# Editing a nanobody against an ACB domain

The starting nanobody covered a mostly helical face of a eukaryotic ACB domain-containing protein. This surface combined polar side chains, suited to hydrogen bonding, with hydrophobic patches along the helices and an adjoining loop.

Target sequence: MPKTFEEAAAAIKDWNPTNQPSNDDKLTIYALYKQATVGDNNTPRPGMFDLTGKAKHDAWTAKKGLSQEDAKAAYVAEVERQMSVYQ

Starting nanobody: QVQLVESGGGLVQAGGSLRLSCAASGSISNVFADGWYRQAPGKQRELVAAITVDGNTVYADSVKGRFTISRDNAKNTVYLQMNSLKPGDTAVYYCNLQLFLNYRFTNYWGQGTQVTVSS

Modelled complex:
Amino acid sequence: MPKTFEEAAAAIKDWNPTNQPSNDDKLTIYALYKQATVGDNNTPRPGMFDLTGKAKHDAWTAKKGLSQEDAKAAYVAEVERQMSVYQ
Amino acid sequence: QVQLVESGGGLVQAGGSLRLSCAASGSISNVFADGWYRQAPGKQRELVAAITVDGNTVYADSVKGRFTISRDNAKNTVYLQMNSLKPGDTAVYYCNLQLFLNYRFTNYWGQGTQVTVSS
Repeated sequence: MPKTFEEAAAAIKDWNPTNQPSNDDKLTIYALYKQATVGDNNTPRPGMFDLTGKAKHDAWTAKKGLSQEDAKAAYVAEVERQMSVYQ
Repeated sequence: QVQLVESGGGLVQAGGSLRLSCAASGSISNVFADGWYRQAPGKQRELVAAITVDGNTVYADSVKGRFTISRDNAKNTVYLQMNSLKPGDTAVYYCNLQLFLNYRFTNYWGQGTQVTVSS
């Protein structure tokens, strides 16, 4: 049976694969989680020297327009994909 | 539990060079980025340079062309090569490590290493 959004979030909480996900994959899960729980990103973009903050902001902004319902479904699928790929 | 240990600071004449190192130890997984920050007395801490594990870099304008950040991903060690040092580079330099754990990013900071540039 497919995971619920809450089950996927719980599953990833203690997930620590030997193969670490790429930074892009780390950002994808983050962005879908924020879109699913908050919706569109309306926060100001961090300054140019906050490299991590910019990456997080831009990844979440790229999900703008995806409904929270669709973002939850995409999050579950992405968690399952990453847990299959990274072991 | 991550510990960061900076080394390579010291006293150097203007125009000289130093190479800073920051070794991370402990339970290190999901590294996203490393950075070097500096703080002179009475001033706010400022970013000097940062690097992601994928190799993307950013530099403060005041150090571009003089400083080079690099990272040994296998050793979880970040370096700052500082050339053409100026008295204005005098500061305590701090290493920063950023991890992505679950959907959260976590920061660790070193204790700092003093760099003093004499004229």

All structures and binding effects here were computed, and none of these nanobodies was made or assayed. Residues are numbered sequentially along each chain, without an antibody numbering scheme. Every edit was in the binder, and each variant was compared with the parent sequence, meaning the best design up to that point.

## Variant 1

The edits were N to S at position 30, V to I at position 31 and V to S at position 53. In CDR1, the backbones of N30 and V31 had hydrogen-bonded to target Q20 and K26, while V53 in CDR2 had grazed target N23.

Predicted affinity was lower. S30 bonded to target Q20, I31 to K26 and S53 to N23, but the binder shifted and lost contacts with target N16, Y30 and F49. Those losses may have outweighed the new bond to N23.

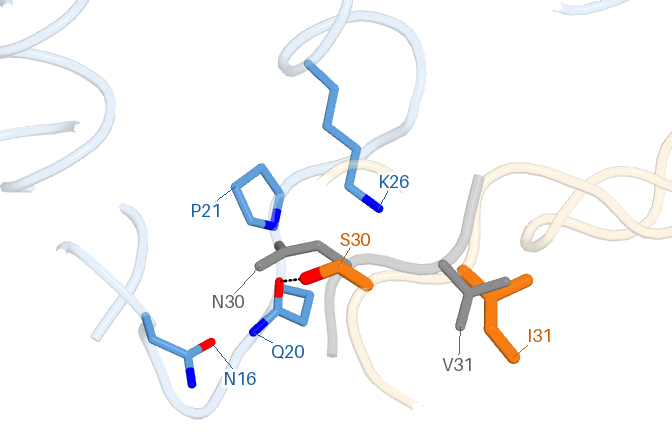
N to S at position 30 and V to I at position 31 near target Q20 and K26, with old side chains gray, new ones orange and target residues blue. In every panel, a dashed line is a polar contact in that particular model; the text follows the consensus of the predictions, so the two can differ.

## Variant 2

This variant combined F to Y at position 32, I to L at position 51 and F to Y at position 105. F32 had lain against target N23, L27, T52 and A55, and F105 against target T52. I51 had made no lasting contact.

The combination was computed to be unfavorable. Y105 reached target K56, Y32 lost target A55, and the binder's L51 made no lasting contact either. A hydroxyl may fit poorly in the largely nonpolar site around position 32.

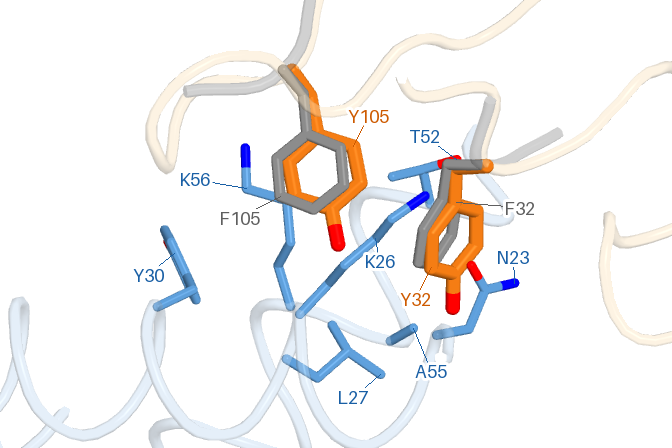
F to Y at positions 32 and 105, with target L27, T52, A55 and K56.

## Variant 3

The edits were S to A at position 29, Y to L at position 59 and Y to R at position 103. S29 had hydrogen-bonded to target N16, Y59 had brushed target F49, and Y103 in CDR3 had rested on target Y33.

A large predicted loss followed, and the binder could not be placed reliably. Trading the ring at position 103 for a charge was one plausible cause.

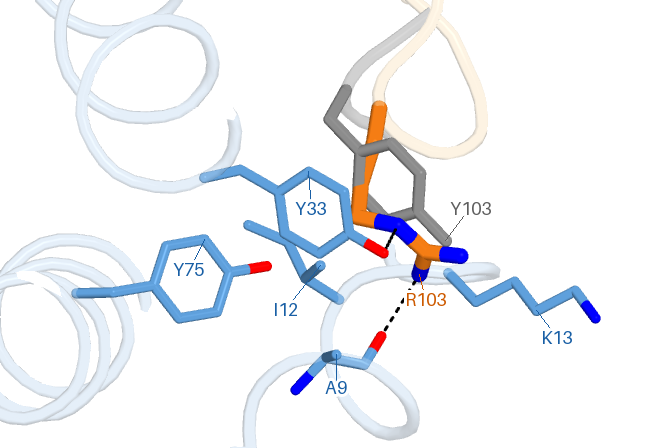
Y to R at position 103, with target I12, K13 and Y33.

## Variant 4

N to G at position 30 was paired with V to I at position 31. Both original residues had bonded through their backbones to target Q20 and K26.

The predicted effect was negative. G30 only skimmed those residues and I31 kept just the K26 bond, despite new bonds from binder S29 and Y37. Glycine's flexibility may have loosened the loop.

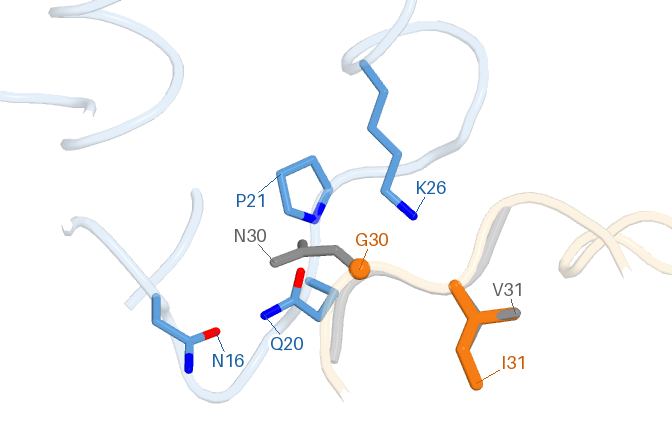
N to G at position 30 and V to I at position 31, with target Q20 and K26.

## Variant 5

Here S to F at position 29 accompanied V to I at position 31. S29 had bonded to target N16, and V31 to target Q20 and K26.

The pair was predicted to diminish binding. F29 made only glancing contact, and I31 again kept only the K26 bond. The ring apparently found little to compensate for serine's lost hydrogen bond.

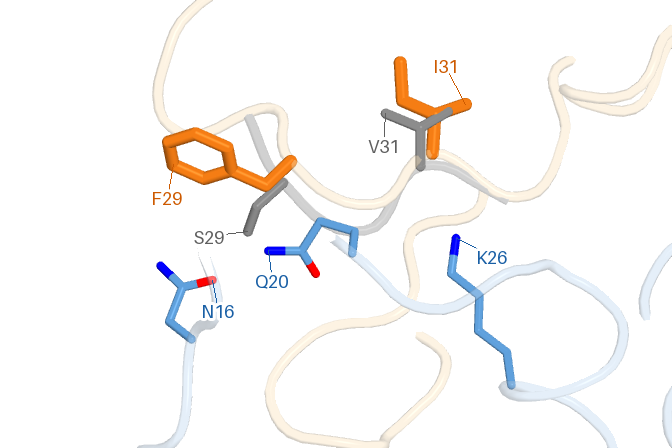
S to F at position 29 and V to I at position 31, with target N16, Q20 and K26.

## Variant 6

The edits were N to T at position 30, T to Y at position 52 and F to L at position 105. N30 had bonded to target Q20 and K26, the binder's T52 had grazed target N23 and L51, and F105 had leaned on the target's T52.

Predicted affinity was far lower, with no trustworthy model of the complex. Crowding by the bulky tyrosine was possible, but no contacts were available to show it.

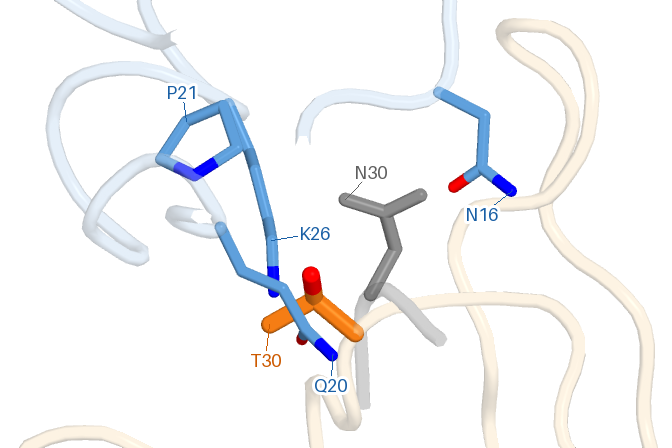
N to T at position 30, overlaid on the parent's pose, with target Q20 and K26.

## Variant 7

This variant carried V to I at position 31, V to T at position 53 and N to I at position 56. V31 had bonded to target Q20 and K26, V53 had brushed target N23, and N56 had lacked a steady partner.

The set was computed to be strongly unfavorable, leaving the binding position uncertain. The old contacts did not explain so large an effect.

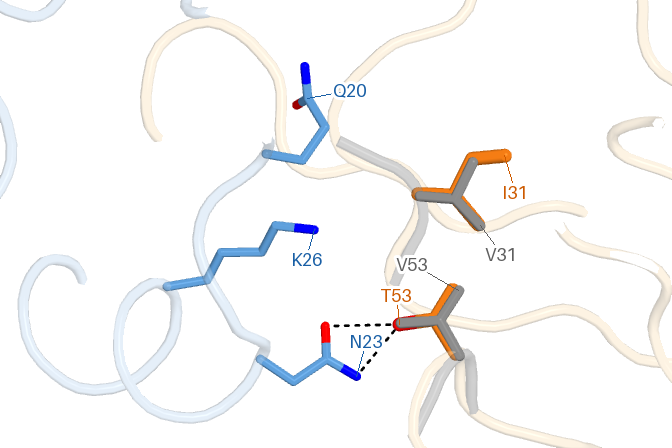
V to I at position 31 and V to T at position 53, with target Q20, N23 and K26.

## Variant 8

N to T at position 30 came with F to L at position 32. N30 had bonded to target Q20 and K26. F32 had contacted target L27, T52 and A55, and its backbone had bonded to target N23.

The predicted loss was large, and no dependable pose emerged. Leucine may have underfilled the ring's site, although threonine at position 30, shared with variant 6, could also have been responsible.

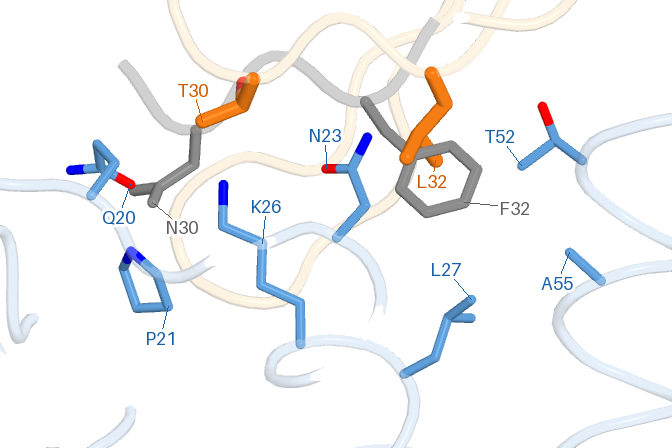
N to T at position 30 and F to L at position 32, with target K26, L27, T52 and A55.

## Variant 9

The edits were S to R at position 29, I to T at position 51 and Q to G at position 98. S29 had bonded to target N16 and Q98 to target T52, whereas I51 had no steady contact.

Predicted affinity was lower. R29 kept N16 and reached the backbones of target P17 and T18, and the binder's T51 grazed target L51. However, G98 lost its partner, and binder N30 and F32 lost their backbone bonds. Arginine's gains at the edge seemingly did not cover these losses.

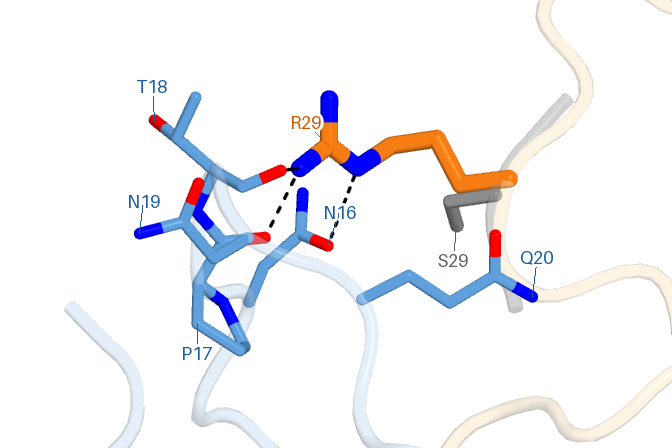
S to R at position 29, with target N16, P17 and T18.

## Variant 10

Both edits lay in CDR2: D to E at position 54 and V to M at position 58. D54 had sat against target N23, and V58 against target F49 and L51.

They were predicted to diminish binding. E54 added a bond to the backbone of target N23, but M58 lost target F49, and binder F32 and F105 lost target A55 and T52, respectively. The reduced packing probably cost more than the bond supplied.

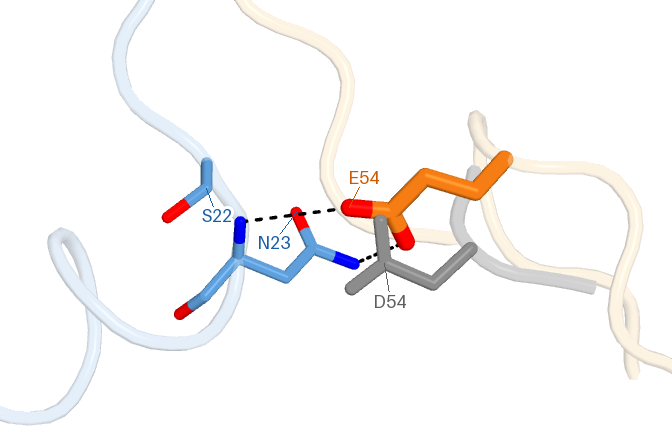
D to E at position 54, with target S22 and N23.

## Variant 11

The edits were V to I at position 31, V to S at position 53 and L to P at position 101. V31 had bonded to target Q20 and K26, V53 had grazed target N23, and L101 in CDR3 had no steady contact.

The result was a large predicted gain, and this variant became the parent sequence. The binder shifted so that S53 and the I31 backbone both bonded to target N23, while binder S29 and N30 gave up their hydrogen bonds. CDR3 now bonded to target Q20, K26 and Q82.

P101 itself only brushed target Q20 and K26, but proline restricts the backbone and may have held CDR3 in a suitable shape. Variant 1 shared the other two edits, which points toward proline without isolating it, since that variant also altered position 30.

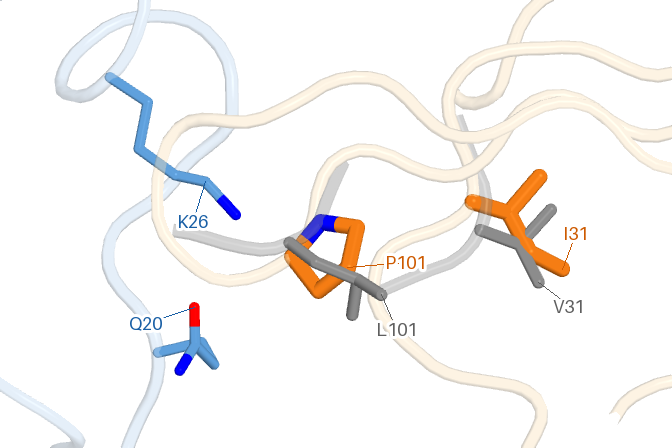
V to I at position 31 and L to P at position 101, with the old binder overlaid on the new pose beside target Q20 and K26.

## Variant 12

This variant combined A to V at position 33, P to R at position 101 and Y to F at position 103. A33 had skimmed target L51, and P101 target Q20 and K26. Y103 had nestled among target I12, W15, K26 and I29 and bonded to Q82.

The predicted effect was strongly negative. The binder moved, V33 grazed target T52, R101 found no steady partner, and F103 lay against target I29 and Y33. Removing both proline's rigidity and tyrosine's hydroxyl may have undone the CDR3 arrangement.

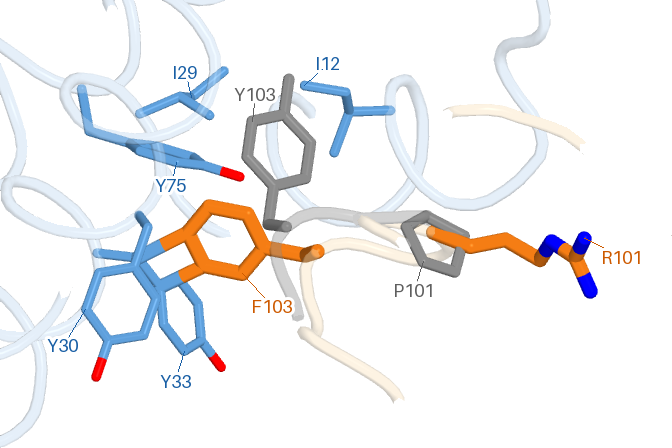
P to R at position 101 and Y to F at position 103, with the old binder overlaid on the new pose near target I12, I29 and Y33.

## Variant 13

The edits, all in CDR3, were Q to E at position 98, F to M at position 100 and N to H at position 102. Q98 had rested on target T52, and F100 on target N23, K26 and L27. N102 had bonded to target Q20 through both side chain and backbone.

Predicted affinity was much lower, and the binder's placement was unresolved. The added charge, the missing ring or disrupted bonding to Q20 could each have contributed.

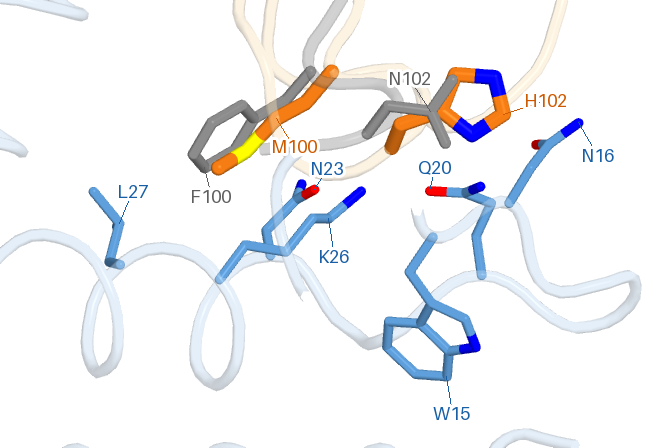
F to M at position 100 and N to H at position 102, overlaid on the parent's pose, with target Q20, N23, K26 and L27.

## Variant 14

N to S at position 30 was paired with Q to I at position 98. N30 had lain against target Q20, and Q98 against target T52, neither forming a hydrogen bond.

The pair was predicted to boost binding and was carried forward as the parent sequence. S30 bonded to target K26, I98 kept the T52 contact, and binder N102 gained a bond to target N16, though binder Y37 and F105 lost contacts. Isoleucine plausibly suited a position that now only packed. Serine had also appeared in the unfavorable variant 1, so any benefit from it may depend on the surrounding edits.

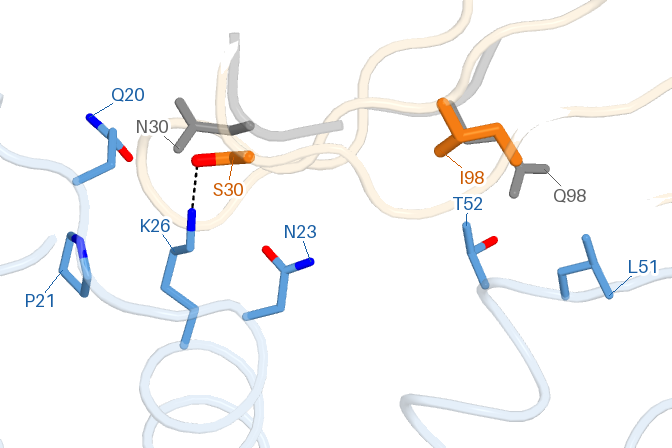
N to S at position 30 and Q to I at position 98, with target Q20, K26 and T52.

## Variant 15

The edits were S to N at position 29, F to L at position 32 and F to H at position 100. S29 no longer had a steady contact. F32 had covered target L51, T52 and A55, and F100 target N23, K26 and L27.

They were computed to be highly unfavorable, and no reliable complex was obtained. Replacing both phenylalanines with smaller side chains probably removed important hydrophobic packing.

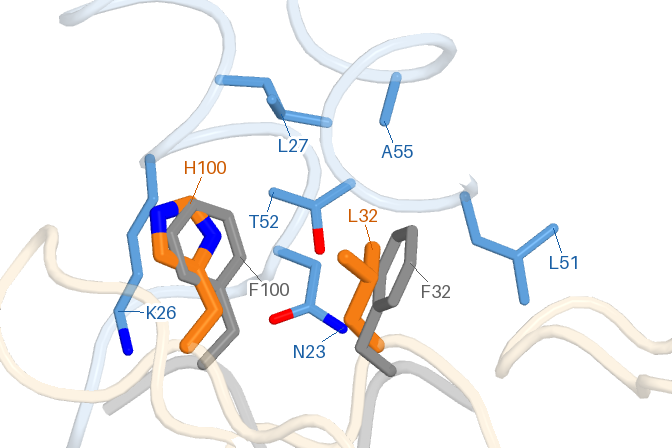
F to L at position 32 and F to H at position 100, with target K26, L27, L51 and A55.

## Variant 16

A to N at position 50 came with F to L at position 100. A50 had brushed target L51. F100 had contacted target N23, K26 and L27, with a backbone bond to K26.

The predicted loss was large. N50 pressed against target L51, and L100 kept N23 and K26 but no longer reached L27. Binder F32 also lost target T52, and N102 its bond to target N16. Leucine may have been too small, or the polar asparagine ill suited to its hydrophobic neighbor.

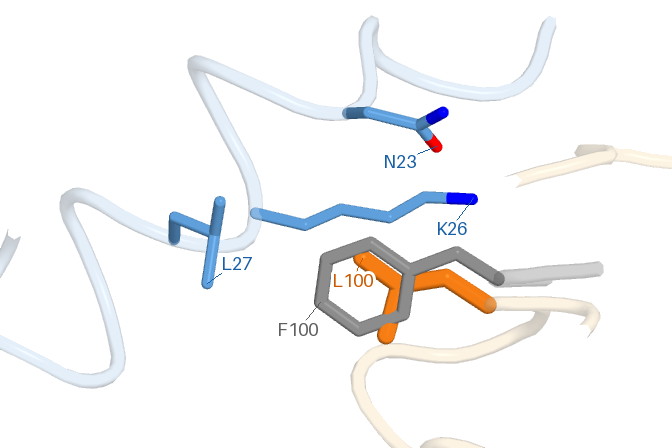
F to L at position 100, with target N23, K26 and L27.

## The resulting design

Variant 14 was the best overall, with a confidently modelled interface and far higher predicted affinity than the start. It carried I31, S53 and P101 from variant 11, plus S30 and I98.

Final nanobody: QVQLVESGGGLVQAGGSLRLSCAASGSISSIFADGWYRQAPGKQRELVAAITSDGNTVYADSVKGRFTISRDNAKNTVYLQMNSLKPGDTAVYYCNLILFPNYRFTNYWGQGTQVTVSS

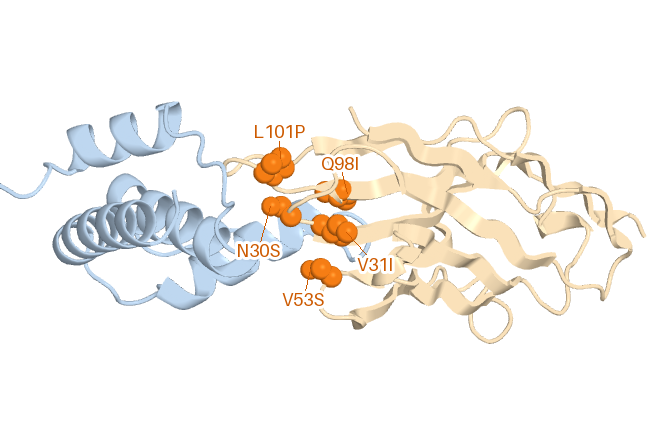
The whole final complex, with the target pale blue, the binder pale orange and side chains that differ from the start as orange spheres.

## What this target wants

The predictions favored aromatic side chains at the binder's main packing positions: F32 on target L51, T52 and A55, F100 on target N23, K26 and L27, and Y103 among target I12, W15, K26 and I29, bonded to Q82. Binder I98 and F105 added nonpolar contact at target T52, while L47 and V58 met target F49 and M48.

The target's polar residues were best matched by small, neutral partners and backbone groups: binder S30 for target K26, the I31 backbone and S53 for target N23, and N102 for target N16 and Q20. Proline was favored at position 101, probably for loop shape.

The predictions argued against replacing the rings at positions 32, 100 and 103, placing threonine or glycine at position 30, or gaining peripheral hydrogen bonds at the expense of existing packing. Because every variant combined edits, these preferences remain inferences about each position.